# Editing a minibinder against a Bacteroidota helix-turn-helix transcriptional regulator

The target is a helix-turn-helix transcriptional regulator from Bacteroidota, possibly a single domain of it.

Target sequence: MKLNNPDLKNDKKQTTSGKKESCTKIIQPVQDALYVLSGKWKLPIIISLTYGNKRFSQMAREIPKITDRMLAKELRELEINQLVKRKVYDSIPVMVEYSLTEYGKTLNPAIDELYKWGVQHRKKIIGKD

Starting binder: SEEEEARFYEAADRFFENGVSDEGFRAVLSAFDDLVEAEGADDVAPEAVFYFSLALYAYLKSQ

All structures and effects on binding described here are computational predictions, not laboratory measurements.

## 1. Y51E

In simulations of the complex, the Y51E variant is predicted to bind about as favorably as the starting binder, which remains the working design. The binder's Y51, in helix 3, hydrogen-bonds to and lies against target R122. Glutamate forms a salt bridge instead, apparently an even trade, while binder S53 loses contact with target P44.

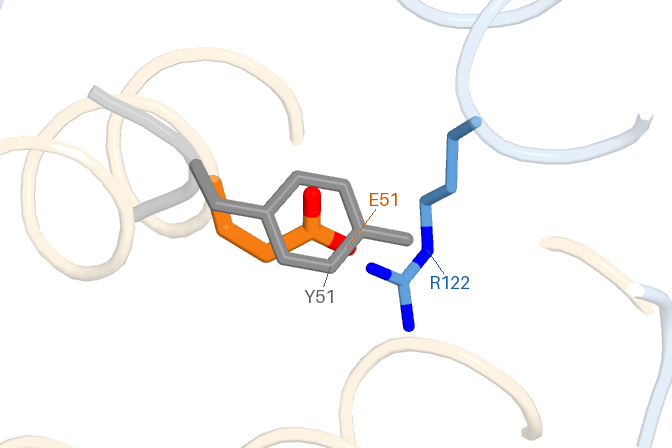
Y51E beside target R122, with the old side chain in gray, the new one in orange and target residues in blue. Dashes in these pictures mark polar contacts in a single prediction; some don't hold up in repeat predictions, and the text doesn't count them.

## 2. F50L

Swapping in F50L weakens predicted binding, and the edit is dropped. The helix 3 phenylalanine rests on target L43. The candidate has no reliable modelled placement, so its contacts are unknown, but the smaller leucine may cover this hydrophobic spot less well.

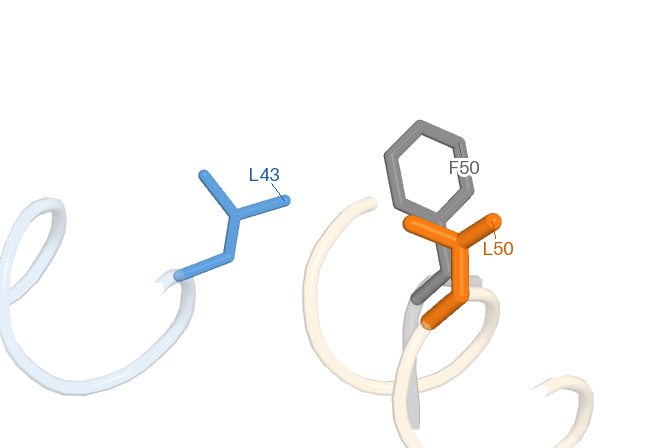
F50L with target L43.

## 3. Y51W

The Y51W candidate is expected to bind on par with the working design and is not kept. Tryptophan gives up the hydrogen bond to target R122 but lies against both R122 and G118, while binder L56 loses contact with target P44. The added ring surface seems only to offset these losses.

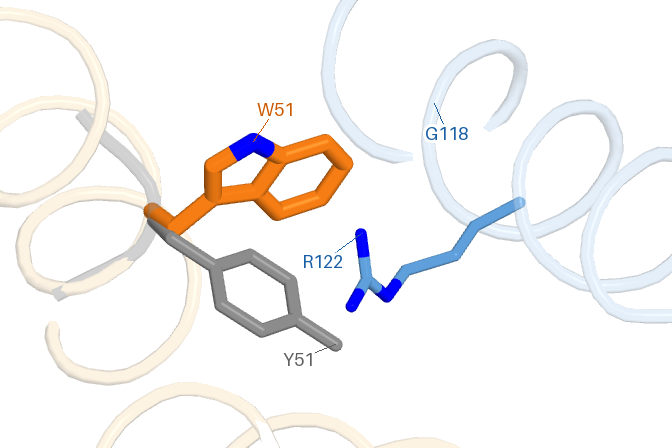
Y51W with target G118 and R122.

## 4. E37R

In the modelled complex, E37R is predicted to bind less favorably than the working design and is set aside. Binder E37, in helix 2, forms a salt bridge with target K65. The candidate cannot be positioned with confidence, plausibly because arginine replaces that attraction with repulsion.

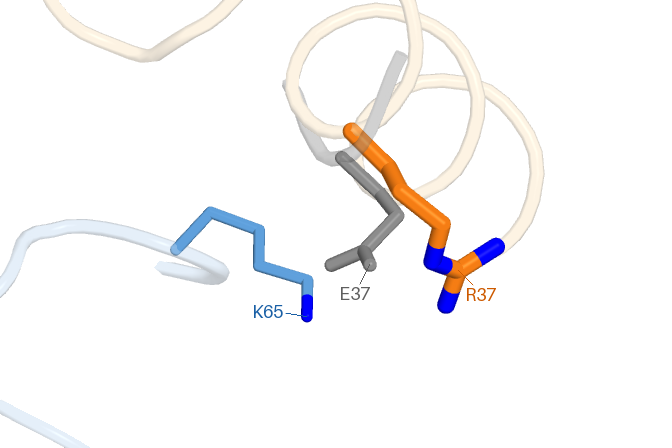
E37R with target K65.

## 5. L29I+V36S+S53A

With L29I+V36S+S53A, the binder is predicted to be weaker, and none of the edits is kept. In helix 2, L29 contacts target P64 and V36 contacts target K65; in helix 3, S53 meets target L43 and P44. The candidate's arrangement on the target is uncertain, and the effects of reshaping or shrinking these side chains cannot be separated.

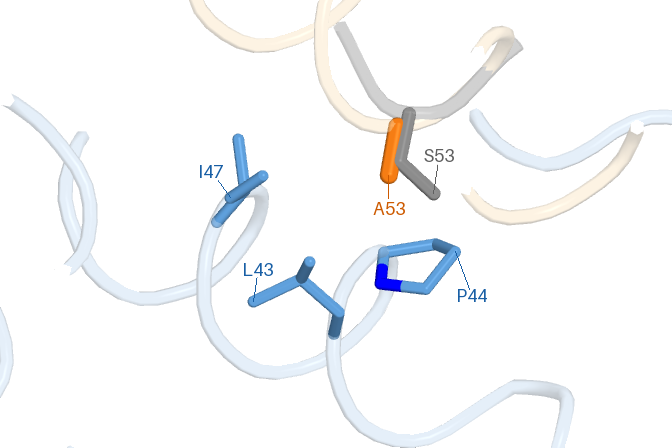
S53A with target L43, P44 and I47.

## 6. L29W

The L29W candidate is expected to bind far more strongly and becomes the working design. Like leucine, tryptophan sits against target P64, but it also hydrogen-bonds to the backbone of target E62. The gain probably comes from a broad aromatic face suited to proline, combined with a ring NH that can reach this loop's backbone.

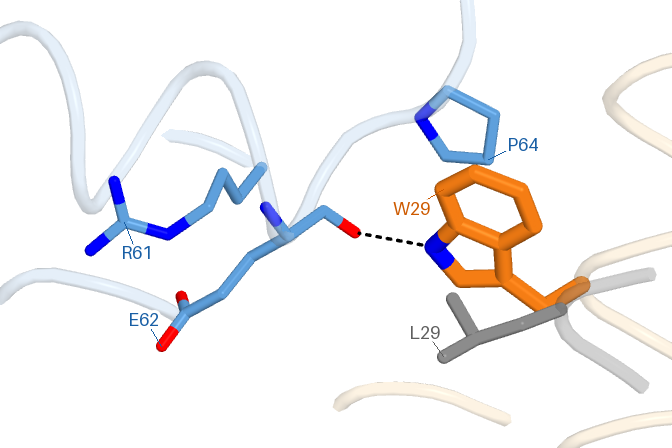
L29W with target R61, E62 and P64.

## 7. W29R+F52Y+L60K

In simulations, W29R+F52Y+L60K is predicted to bind far less favorably, so the working design stands. Binder R29 stays on target P64 but moves its backbone hydrogen bond from target E62 to R61. In helix 3, Y52 keeps the phenylalanine's contact with P64 and bonds to the E62 backbone. Binder K60, like the leucine it replaces, touches target Y51; it gains a salt bridge with E62 but lies near the positive target K54.

Elsewhere, binder D42 gains contact with target M70, while binder A41, L56 and K61 lose interactions with target W41, P44 and Y51, respectively. Removing the tryptophan ring or crowding like charges could account for the decline, but neither is isolated.

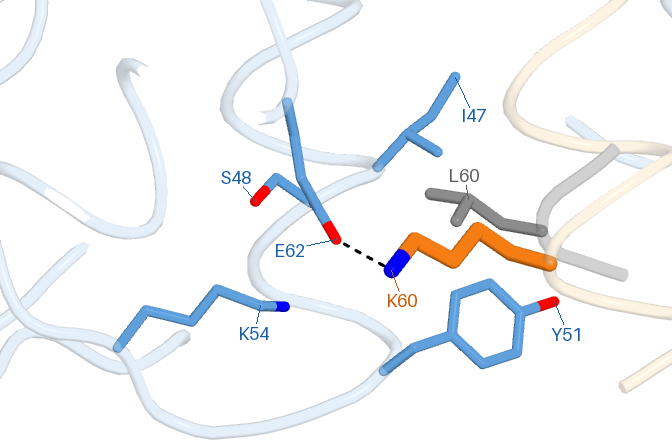
L60K with target I47, S48, Y51, K54 and E62.

## 8. E37D+V49I+Y57V

Introducing E37D+V49I+Y57V gives a much weaker predicted binder, which is discarded. Binder E37 pairs with target K65, and V49, in helix 3, contacts target K40, W41 and P44. Binder Y57, on the same helix, nestles among target I47, Y51, I111, D112 and Y115 and hydrogen-bonds to D112. No dependable binding mode emerges for the candidate. Valine can supply neither the tyrosine's reach nor its hydroxyl, although the other edits may also contribute.

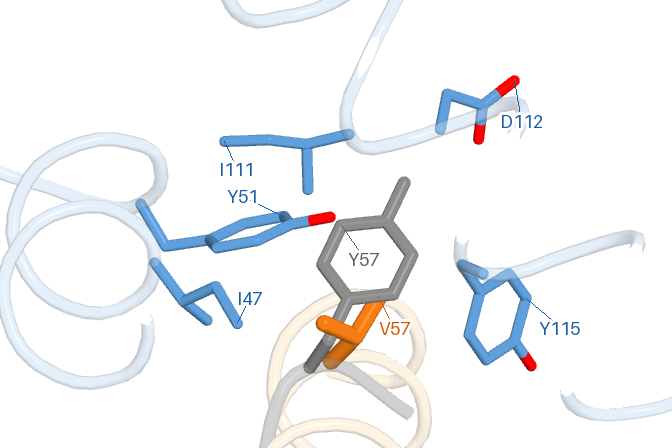
Y57V with target I47, Y51, I111, D112 and Y115.

## 9. Y9L

The Y9L candidate is expected to bind more strongly and becomes the working design. Binder Y9, in helix 1, has no consistent target contact, and leucine only grazes target R122. Binder D42 gains contact with target M70, while binder A41 loses a backbone hydrogen bond to target W41. These small shifts do not explain the improvement.

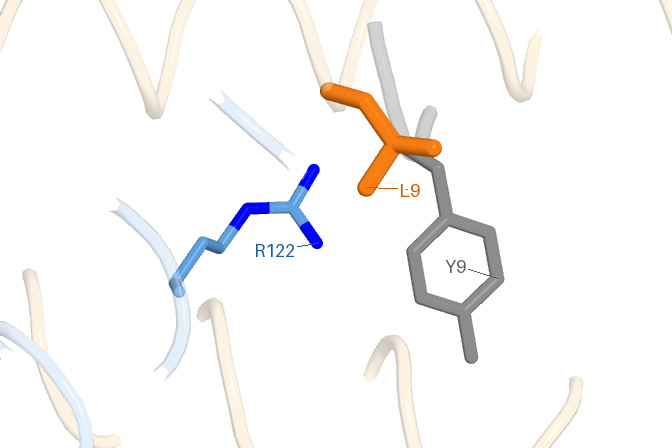
Y9L with target R122.

## 10. F52Y

In the modelled complex, F52Y is predicted to bind more favorably than the working design and is carried forward. The ring stays against target P64, and the new hydroxyl allows a hydrogen bond to the backbone of target E62. Binder W29 loses its own bond to that backbone, and binder D42 loses a salt bridge with target R69, so tyrosine may simply be the better-placed partner for E62. The result suggests that the loss in candidate 7 arose from its other edits or from their combination with F52Y.

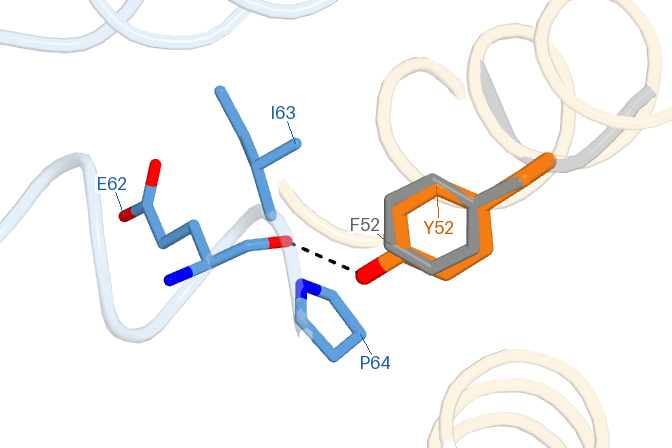
F52Y with target E62, I63 and P64.

## 11. D42E

Swapping in D42E leaves predicted binding about the same, and the edit is not retained. This residue, in the binder loop between helices 2 and 3, makes a backbone hydrogen bond with target K40. Glutamate preserves the bond and touches target M70, with no evident benefit from its extra length.

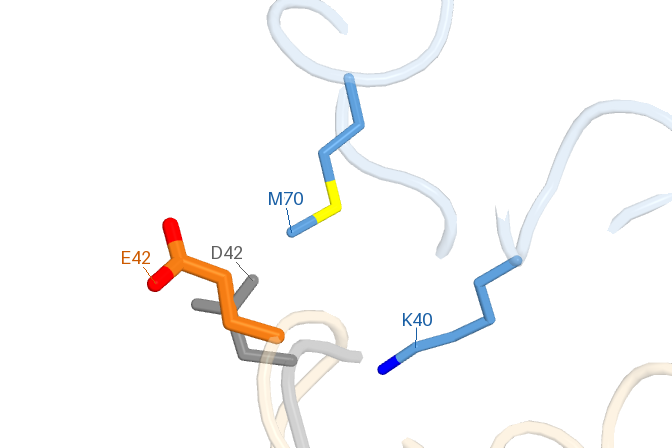
D42E with target K40 and M70.

## 12. F32L

The F32L candidate is expected to bind more weakly and is dropped. Binder F32, in helix 2, spans target W41 and P64, whereas leucine reaches only P64. Binder V36 also loses contact with W41, suggesting that the larger ring is needed to keep this hydrophobic cluster together.

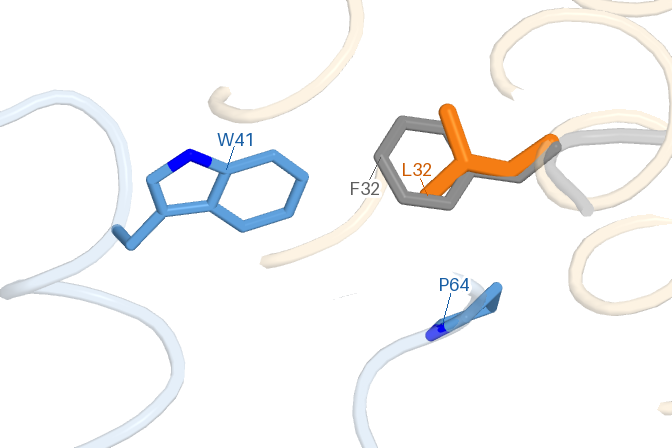
F32L with target W41 and P64.

## 13. E17D+D33E+Y51E

In simulations, E17D+D33E+Y51E is predicted to bind more favorably, and all three edits enter the working design. Position 17, in helix 1, has no lasting target contact before or after. In helix 2, E33 still lies against target P64 and K65 but lacks the aspartate's salt bridge to K65. Binder E51 turns the tyrosine's packing against target R122 into a salt bridge, and binder V44 gains packing against target K40. Y51E alone was neutral in the starting binder, so the gain cannot be assigned to it, or to either other edit.

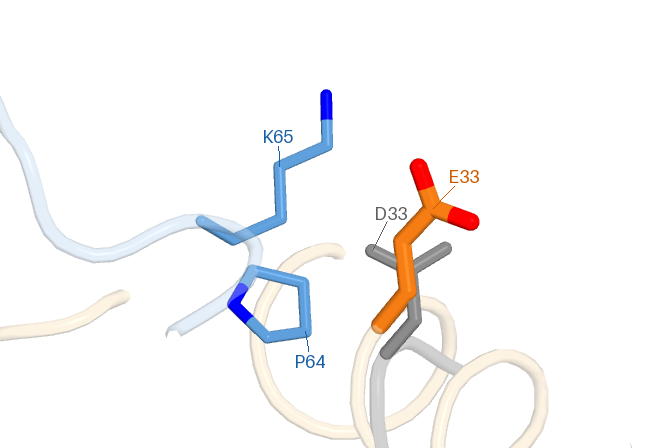
D33E with target P64 and K65.

## 14. K61Y

With K61Y, predicted binding weakens, and the working design is unchanged. Binder K61, in helix 3, rests on target Y51 and forms a salt bridge with target D112. Tyrosine keeps only the packing. The lost charge pair is the likely cost, and a new salt bridge between binder D17 and target K128 does not make up for it.

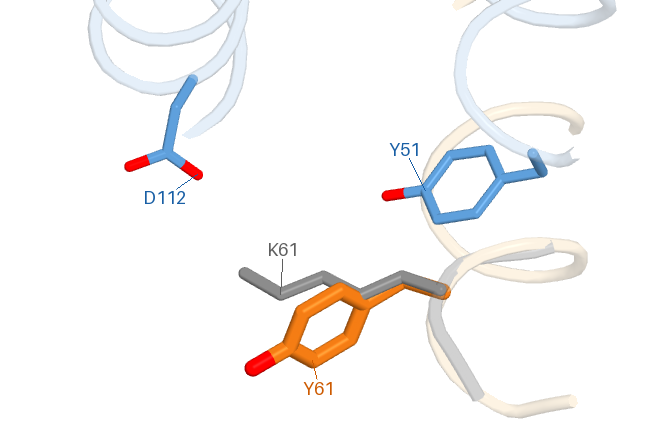
K61Y with target Y51 and D112.

## 15. D13E+W29Q+E33R

The D13E+W29Q+E33R candidate is expected to bind far more weakly and is rejected. In the working design, D13 in helix 1 pairs with target R122, W29 covers target P64 and now bonds to the backbone of target R61, and E33 lies against P64 and K65. The candidate's position on the target is unresolved. Losing the aromatic ring and placing arginine near K65 are both plausible, unproven causes.

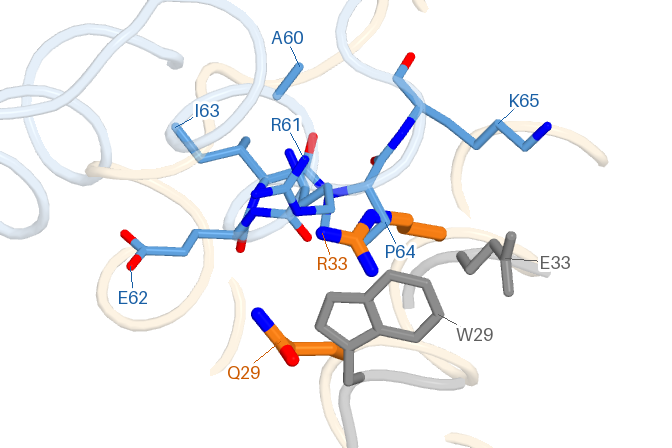
W29Q and E33R, with the variant laid onto the earlier design's pose, beside target residues A60 through K65.

## 16. E37D+D42N+E51R

In the modelled complex, E37D+D42N+E51R is predicted to bind far less favorably, and it is not adopted. Binder D37 preserves the salt bridge with target K65. Binder N42 keeps the backbone hydrogen bond to target K40 but lacks the contact that D42 makes with target M70 in the working design. Binder R51 replaces the salt bridge to target R122 with a close approach of positive charges. That repulsion is the most obvious suspect, though it is not tested alone.

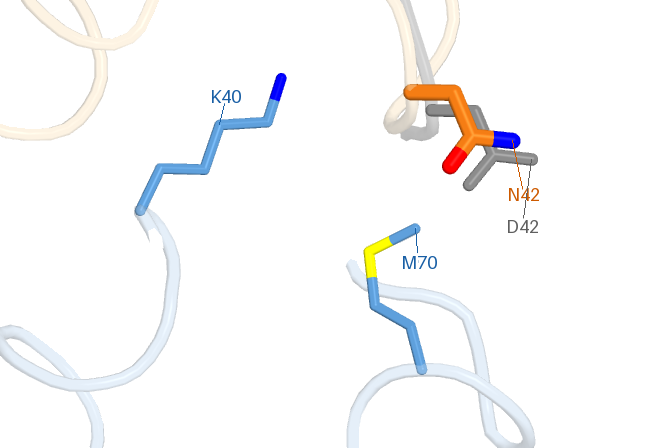
D42N with target K40 and M70.

## Final design

The best design is candidate 13, which carries Y9L+E17D+L29W+D33E+Y51E+F52Y relative to the start. It is predicted to bind far more strongly than the starting binder, with a confidently modelled interface.

Final binder: SEEEEARFLEAADRFFDNGVSDEGFRAVWSAFEDLVEAEGADDVAPEAVFEYSLALYAYLKSQ

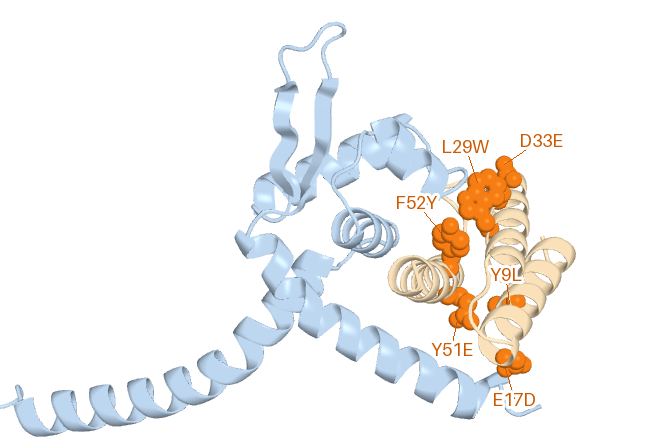
The final complex, with the target in pale blue, the binder in pale orange and side chains that differ from the start as orange spheres.

## What the predictions favor

The predictions favor aromatic side chains around the target's P64 loop. Binder W29, the largest gain from a single edit, and Y52 both contact the proline and hydrogen-bond to nearby backbone, while F32 bridges P64 and target W41. Binder F50 covers target L43. Binder Y57 sits among target I47, Y51, I111 and Y115 and bonds to D112, although its contribution is never isolated. The binder loop holds target K40 through backbone hydrogen bonds and accepts aspartate or glutamate at position 42.

Complementary charges complete the modelled interface: binder E37 pairs with target K65, binder K61 with target D112, and binder D13 and E51 with target R122. Position 51 also tolerates tyrosine or tryptophan.

The predictions disfavor shrinking F32 or F50 to leucine, reversing the charge at position 37 and replacing K61 with tyrosine. Combined edits also argue, less conclusively, against removing the rings of W29 or Y57 and against positive side chains at binder positions 33, 51 and 60, near target K65, R122 and K54, respectively.